The target is the bacterial protease synthase and sporulation protein PAI 2: MYTPSYFEESRVEVLHDLIDRHSLGVLVTHGGGGLDANHLPFDLQRDGGPLGVLHCHVARVNPVWRDLSDGDEVLVVFRAGEAYISPNWYPSKHERHKQVPTWNYIVAHAHGKVTIRDNAEYVRGVVERLTRRHEASQTIPWSMSDSSESFINTLLQGIVGIEIQVTRLIGKSKLSQNKEVRDILGAGEALRALGEGDISAAMLDHARTMGEPGTT

The starting design is a 93-residue minibinder: GPLDSFSFFFVEISDEHALNILAIFAGNNQEHPPEDKLFFLETLKILAVRNGASREDREEIERIYQNVKRTGKLSKESKRKISAIVERLRAAQ

A model of the two together, with the target as the first chain:
């Protein structure tokens, strides 16, 4: 991933927090049929090595797990927001006319080595952890006990787990960090007015830290 | 509908996925509550129509369904018939 130093995010805890907040990742694979991508929910295990372990699952009828061998290299892409930035939102553009359109966005790339986990206990664990995390805000959380054990066991046999040992973790937070504080504020405020809350909040937060004496 | 119940675990539903679940249901010795047996058979009825099953196969599914509805029981012979029907539907895809 092309990552100018202004936009680089390399702090593992920050990237792990991003993955947990934006758990629907894009699994990029290369097999006999060429490049492919699957959009999958991921369960992050932070203590599974220096960069963590990603767990996911697929339908048994999805060919992706049969096209992989243990130890194969894969890429997982996590997206945490994007917005178009008009140069009209930069105060400096109206003075010098030297600003152009762009996109701002937040992304993480996880490179890793796969292990195929074709067993019900692995898949049960992944689904239980995903369910617990995504149901935590419910007044009455759904759980597997809502259905018969035999029904759950039948569905689990139709699913295959994929484990990814993360070997490289790279982030990019493109938030106009290369620009003057007034230009970041102008664009961030315009995005907030349009309801682009994720990117606008990140831009405005960055601008606040730039304007504070003795802050990093 | 009944097919939406098979998207459980964040897996997207398809006729191929649902047929695989029905193959597992018919191919193992897992005991199920009668209402779950009827649910799987209702799903198979829908898939049989959608995937162009023969009249003989659709009538067999109905006979098995009515027997489970009456007795709560699904015999090994009926499971073998279901497995054969599922494999014909999978081959037609």
């Amino acid at each position: 991933m092309y990552t100018p130093s202004y936009f680089e995010e390399s702090r593992v805890e920050v990237l792990h927090d991003l993955i947990d907040r934006h758990s629907l990742g894009v699994l990029v694979t290369h097999g006999g049929g060429g490049l492919d991508a699957n959009h999958l929910p991921f369960d992050l295990q932070r203590d599974g090595g220096p960069l963590g372990v990603l767990h996911c699952h697929v339908a048994r009828v999805n060919p992706v797990w049969r096209d992989l061998s243990d130890g194969d290299e894969v890429l997982v892409v996590f997206r945490a927001g994007e917005a178009y930035i008009s140069p009209n939102w930069y105060p400096s553009k109206h003075e010098r006319h030297k600003q152009v359109p762009t996109w701002n966005y937040i992304v993480a790339h996880a490179h890793g080595k796969v292990t195929i986990r074709d067993n019900a206990e692995y898949v049960r664990g992944v689904v239980e952890r995903l369910t617990r995390r995504h149901e935590a805000s419910q007044t009455i959380p759904w759980s597997m006990s809502d259905s018969s054990e035999s029904f759950i066991n039948t569905l689990l046999q139709g699913i295959v787990g994929i484990e990814i040992q993360v070997t490289r973790l790279i982030g990019k937070s493109k938030l106009s960090q290369n620009k003057e504080v007034r230009d970041i504020l102008g664009a961030g405020e315009a995005l907030r007015a349009l309801g682009e809350g994720d990117i606008s909040a990140a831009m405005l937060d960055h601008a606040r830290t730039m304007g504070e004496p003795g802050t990093t | 509908g009944p097919l939406d119940s098979f998207s459980f675990f964040f897996v997207e539903i398809s006729d191929e996925h649902a047929l695989n679940i029905l193959a597992i249901f018919a191919g193992n010795n897992q005991e199920h509550p009668p209402e779950d047996k009827l649910f799987f058979l209702e799903t198979l009825k829908i898939l049989a129509v959608r995937n162009g099953a023969s009249r003989e196969d659709r009538e067999e599914i109905e006979r098995i369904y009515q027997n489970v509805k009456r007795t709560g029981k699904l015999s090994k012979e009926s499971k073998r018939k279901i497995s054969a029907i599922v494999e014909r539907l999978r081959a037609a895809q």

The site centers on a target helix running from E149 to G158. Beside it, target V127, M144, I152, L155, L156 and I159 form a hydrophobic pocket, with a strand carrying H57 and A59 and a loop carrying V61 nearby. The binder's opening loop puts F9 in that pocket, its first helix spans target V61 and the central helix, and its next loop and second helix cover target S148, S150 and F151.

All structures and outcomes here are predictions, with no affinity measurements behind them. Swaps are always in the binder, and each mutant is compared with the parent sequence, meaning the best design so far.

The first mutant is F9A/I21Y. Binder F9 fills the pocket and makes a backbone hydrogen bond to target H57, while binder I21 rests on target L155. Predicted affinity falls sharply. The alanine keeps the backbone bond but touches only V127 in the pocket, and the tyrosine meets target T154, L155 and G158. The emptied pocket is the likely cost, although the swaps are not tested separately.

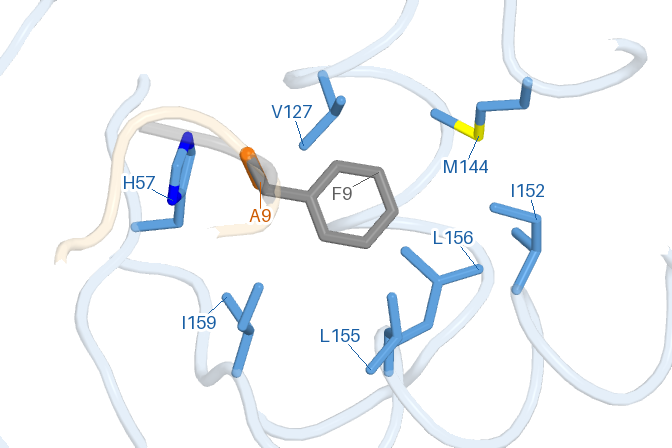
F9A, with the old side chain in gray, the new one in orange, and target residues including H57, V127, M144 and L155 in blue. The close-ups each come from a single predicted structure, whose polar contacts are dashed; the text follows the consensus of the predictions, so the two can differ.

F9Y adds just a hydroxyl to the same pocket-filling ring. This mutant scores below the parent sequence. The tyrosine leaves the pocket to lie against target H57 and L130 and hydrogen-bond to T131, giving up the backbone bond to H57, while binder F8 moves onto target V127 and I159. The hydroxyl probably suits the oily pocket poorly, forcing the loop to rearrange.

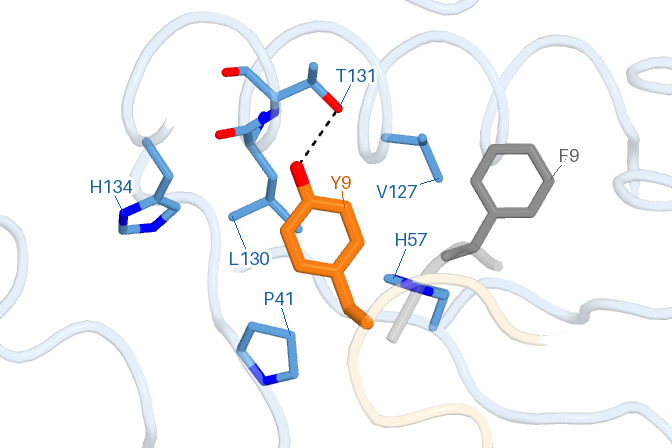
F9Y, with the old binder laid onto the new pose, near target H57, L130 and T131.

In S5L/I24W/Q30L/F40Q, the serine has no steady contact to begin with, the isoleucine touches target T154 and Q157, the glutamine target S150, and the phenylalanine target F151 and T154. The combination is computed to be strongly unfavorable. The binder can no longer be placed reliably on the target, so there are no new contacts to show which swap is responsible.

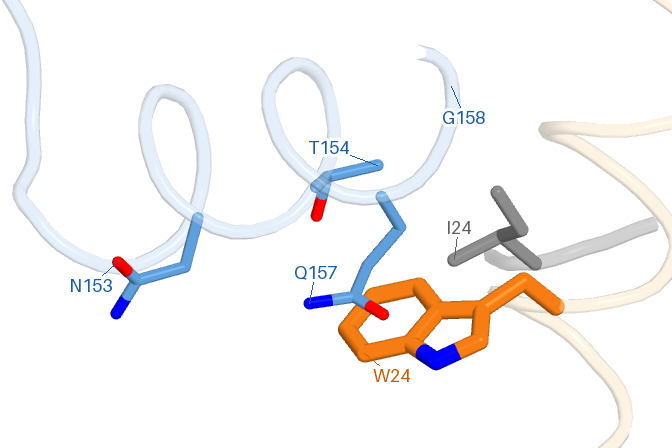
I24W with target N153, T154, Q157 and G158.

I46E changes a residue in the binder's second helix that has no lasting contact with the target. Predicted affinity rises, and this mutant becomes the parent sequence. The glutamate also stays clear of the target, so the contacts do not explain the gain. An effect on the binder's own fold or overall charge is possible.

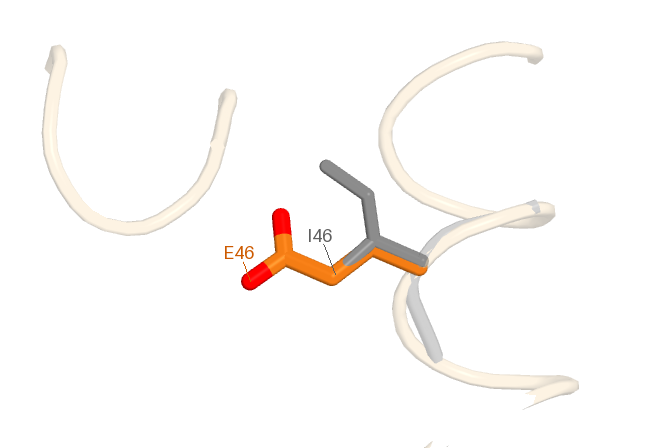
I46E, with no target residue close enough to draw.

N20Y/F40V replaces an asparagine lying against target V61 and a phenylalanine lying against target F151 and T154. The modelled interaction gets weaker. The tyrosine adds a hydrogen bond to target R60 and reaches G158, but the valine makes no steady contact, and binder F39 also loses target F151. Lost aromatic packing plausibly outweighs anything the tyrosine offers.

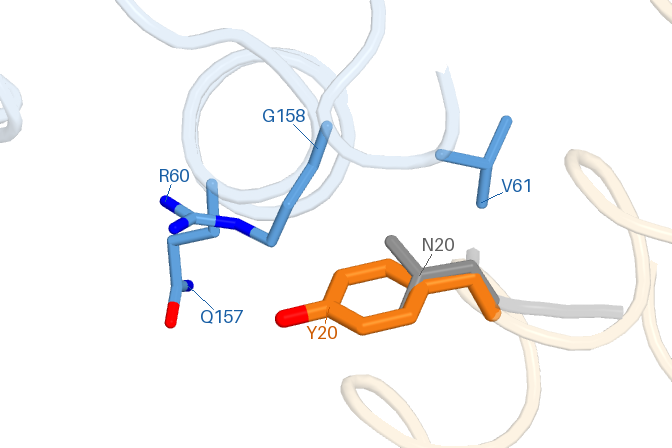
N20Y beside target R60, V61 and G158.

E16L/I24N alters the binder's first helix, where E16 touches target V61 and I24 touches target T154 and Q157. It scores far below the parent sequence. The leucine still meets V61, whereas the asparagine only grazes the target helix. This points to position 24, where a polar amide seems a poor substitute for a branched hydrocarbon, though the leucine may contribute.

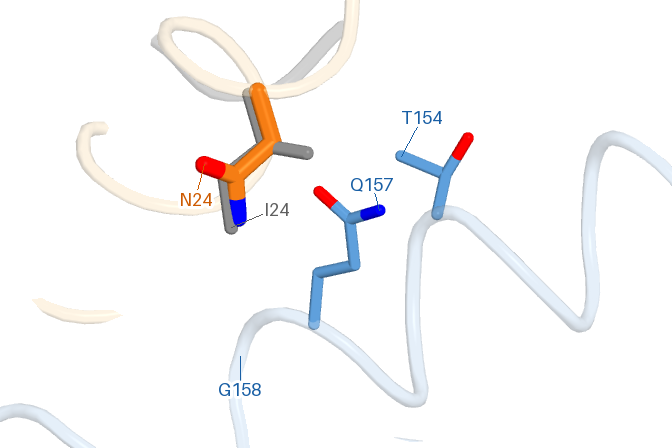
I24N with target T154, Q157 and G158.

Next comes F10W/Q30E. Binder F10 sits against target P41, H57 and L130, and binder Q30 against target S150. Predicted affinity is essentially unchanged. The tryptophan takes over the hydrophobic pocket, and binder F9 loses its bond to target H57 and its contacts with V127 and W142. The glutamate hydrogen-bonds to target N153. Gains and losses may cancel as one ring displaces another, and neither swap is kept.

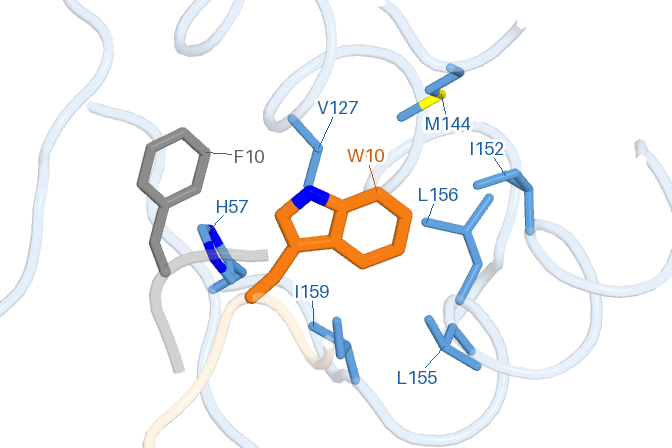
F10W among target V127, M144, I152, L155, L156 and I159.

F10Y/H17F changes the same phenylalanine along with a histidine that touches target A59 and V61. The mutant scores about level with the parent sequence, which stays in place. The tyrosine retains target P41, H57 and L130 and adds hydrogen bonding to T131, while the new phenylalanine extends to target G158. Extra hydrogen bonds may bring little when they merely replace bonds to water.

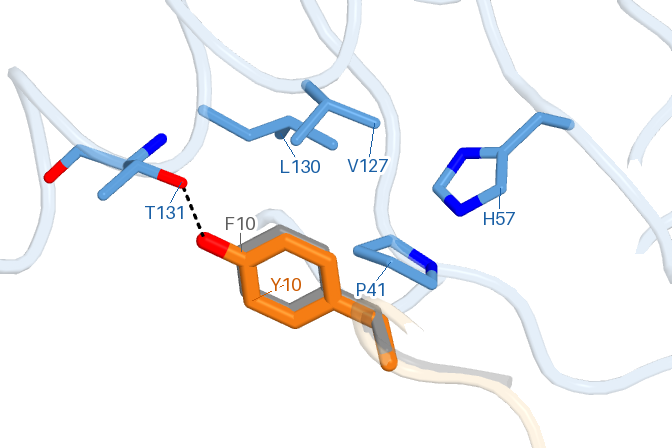
F10Y with target P41, H57, L130 and T131.

Both residues replaced in E16W/N20Q lean on target V61. The pair is computed to be unfavorable. The new side chains keep that contact and the glutamine also reaches target R60, but binder I24 loses target T154. Added bulk here may nudge the binder's first helix out of position farther along.

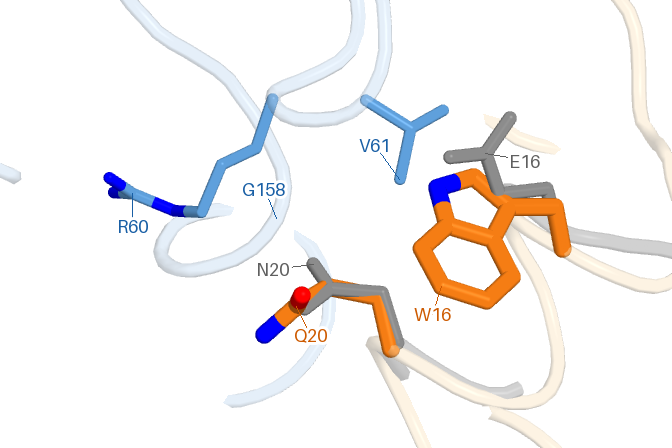
E16W/N20Q near target R60, V61 and G158.

F39L is a single swap at a residue that stacks against target F151. Predicted affinity falls. The leucine still touches F151, and contacts shift elsewhere, with binder H17 losing target V61. A flat aromatic ring probably covers F151 better than a smaller, branched side chain does.

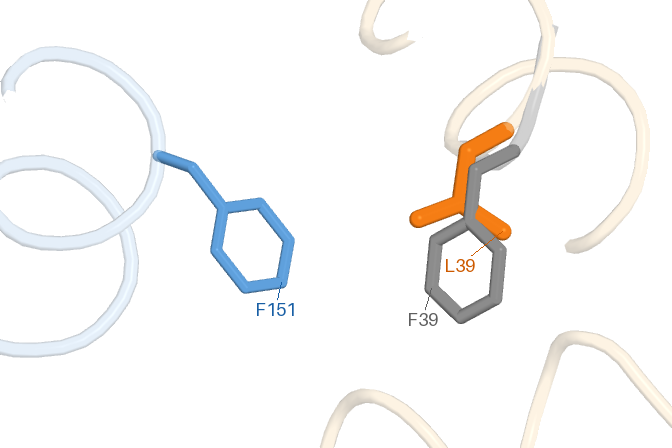
F39L beside target F151.

E16F/I24S returns to the glutamate on target V61 and the isoleucine on target T154 and Q157. The modelled interaction gets much weaker. The phenylalanine maintains the V61 contact, but the serine reaches only Q157. As with the earlier asparagine, a polar residue at position 24 accompanies a large loss, suggesting a need for hydrophobic packing there, although both mutants also change position 16.

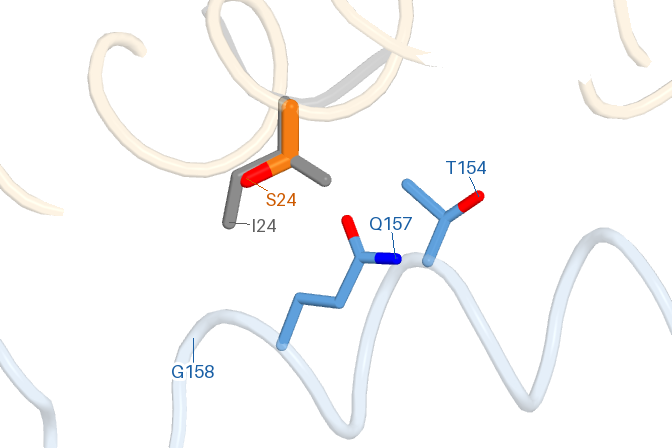
I24S with target T154, Q157 and G158.

In H17L/N28S, the histidine starts out against target A59 and V61, and the asparagine just brushes target Q157. This mutant scores above the parent sequence and replaces it, carrying I46E along. The leucine keeps both of the histidine's partners, the serine has no steady contact, and binder V11 loses target A59. Leucine may suit this small nonpolar patch, but the contacts do not settle which swap helps.

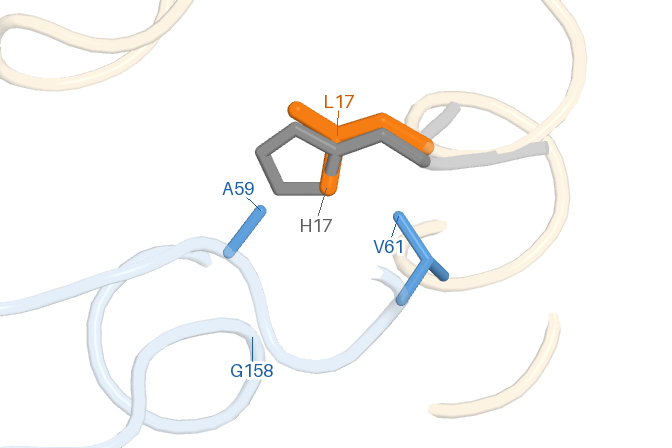
H17L with target A59, V61 and G158.

F8N/L17H/N20T/H32Y spans much of the interface. In the parent sequence, F8 touches target L155, G158 and I159, L17 touches target A59 and V61, N20 touches target V61, and H32 hydrogen-bonds to target S150. Predicted affinity rises, and all the swaps are carried forward, including the return to histidine at 17.

Binder N8 now hydrogen-bonds to the backbone of target L155, and binder Y32 to target T154. The threonine stays on V61, the histidine meets target A59 and G158, and binder F10 and V11 gain packing. The new polar bonds may help seat both loops, but no swap can be credited alone.

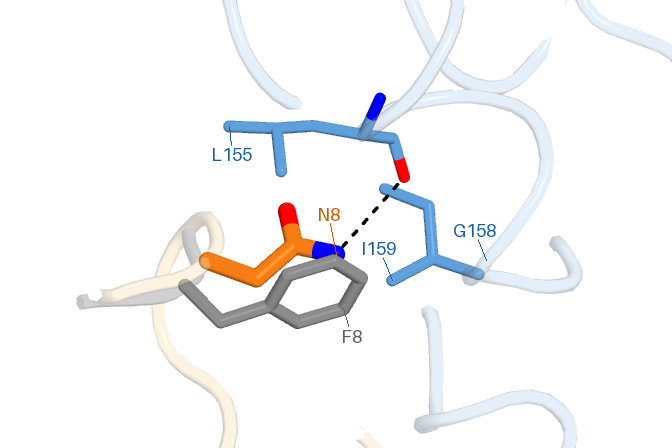
F8N beside target L155, G158 and I159.

N8K/I24H/Q30T/Y32S replaces the asparagine bonded to target L155, the isoleucine on the target helix, and two residues bonded to target T154, of which the glutamine also bonds to target N153 and the S150 backbone. The result scores far below the parent sequence. No dependable bound arrangement emerges, so the cause is uncertain. Disturbing the hydrogen bonds and position 24 together may remove too many anchors.

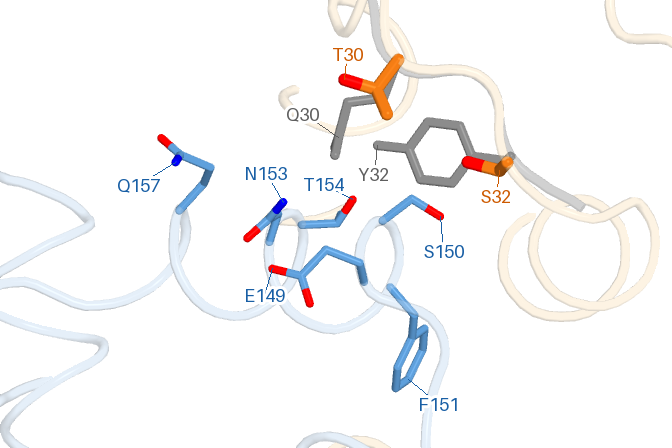
Q30T/Y32S near target S150, F151, N153 and T154.

N8F/T20N restores two starting residues, replacing the asparagine bonded to target L155 and the threonine on target V61. The modelled interaction gets weaker. Both positions keep those neighbors, but the hydrogen bond disappears, binder F10 loses target V127, and binder V11 loses target V58 and I159. At least one of N8 and T20 therefore seems useful, and the lost bond makes N8 the likelier candidate.

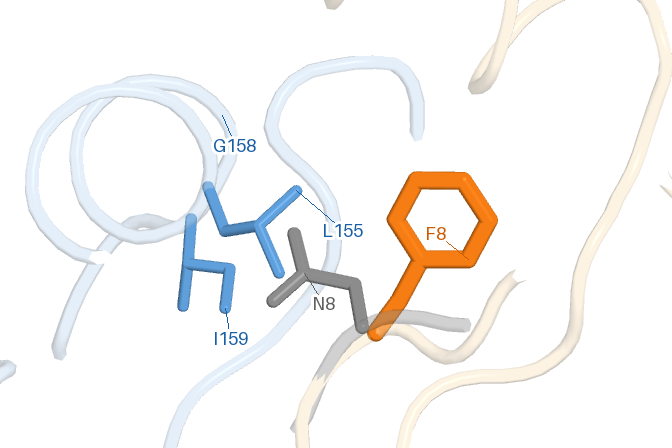
N8F with target L155, G158 and I159.

F9L/F10L/E16S/F40V changes the ring in the pocket, the ring beside target P41 and L130, the glutamate on target V61 and the ring on target F151. Predicted affinity falls steeply. Binder L9 keeps its backbone bond but reaches only target V127 and M144 in the pocket, and the other new residues hardly touch the target. Binder N8 also loses its hydrogen bond. The smaller side chains probably leave the interface underfilled in several places.

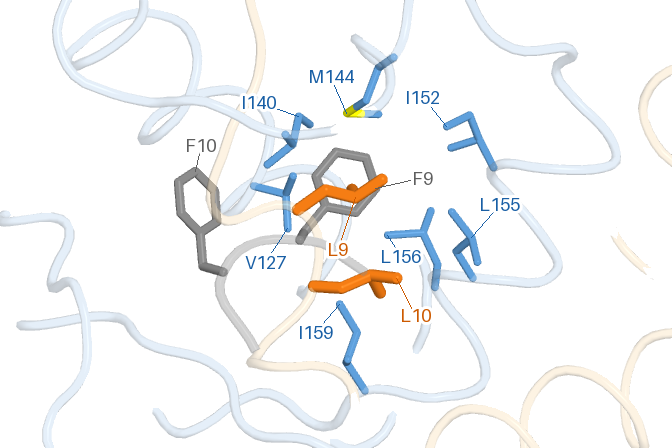
F9L/F10L near target V127, M144, I152, L155 and L156.

E31S changes a binder loop residue that now only skims target S150. The swap is computed to be roughly neutral and is not kept. The serine hydrogen-bonds to S150 through its backbone, as the glutamate does in the starting design, so the side chain here probably matters little.

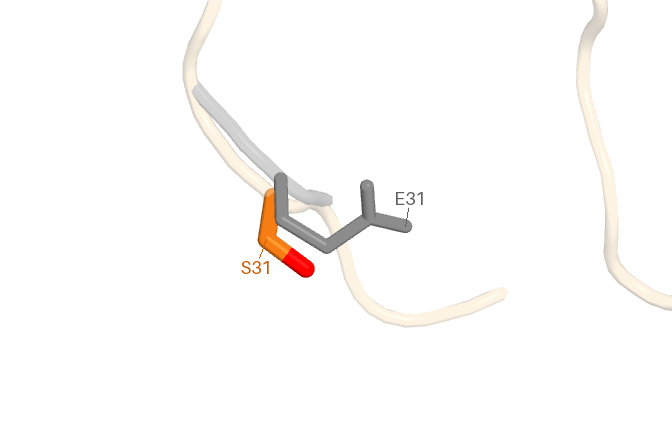
E31S, with no target residue near enough to be shown.

In S7Y/N8G, the serine lightly touches target L155 and the asparagine bonds to that residue's backbone. The mutant scores far below the parent sequence. The tyrosine gains no firm contact, the glycine merely brushes target I159, and binder F10 loses target V127. Losing the hydrogen bond while adding glycine's flexibility may loosen the loop, though the tyrosine could share the blame.

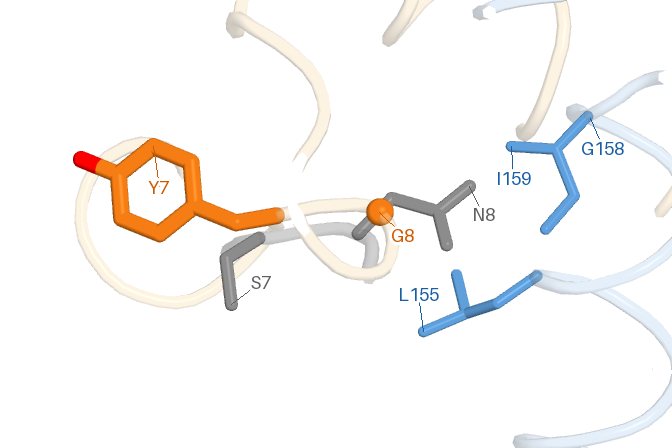
S7Y/N8G near target L155, G158 and I159.

The best design of the series carries F8N/N20T/N28S/H32Y/I46E, and its predicted affinity is far above that of the start: GPLDSFSNFFVEISDEHALTILAIFAGSNQEYPPEDKLFFLETLKELAVRNGASREDREEIERIYQNVKRTGKLSKESKRKISAIVERLRAAQ

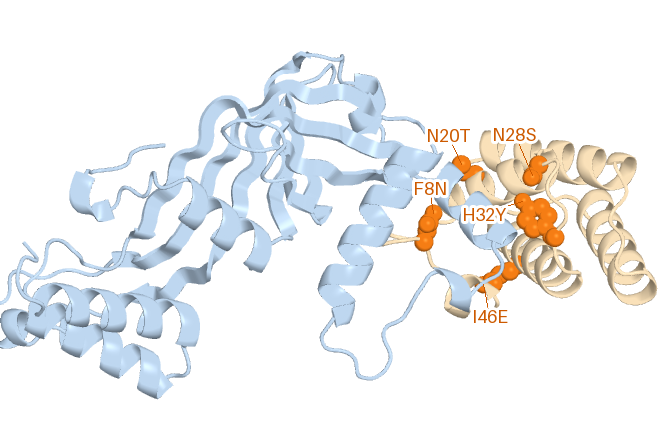
The whole final complex, with the target in pale blue, the binder in pale orange, and side chains that differ from the start as orange spheres.

Against this target, the predictions favor aromatic anchors surrounded by well-placed hydrogen bonds. Binder position 9 does best with phenylalanine, its ring in the pocket around target V127, M144 and L155 and its backbone bonded to target H57. Position 10 appears to tolerate other aromatics. Phenylalanines at 39 and 40 suit target F151, and isoleucine at 24 suits the surface at target T154 and Q157.

Around those anchors, the favored design uses asparagine at 8 to bond to the backbone of target L155, and glutamine at 30 and tyrosine at 32 to bond to target T154. Modest side chains at 16 and 20 face target V61, and glutamate at 46 helps without a steady contact. The predictions argue against shrinking the aromatic anchors, adding a hydroxyl at 9, putting small polar residues at 24, crowding target V61, or placing glycine at 8. The evidence is most direct at positions 9, 39 and 46, where single swaps isolate the effect, while the other preferences are inferred from swaps made together.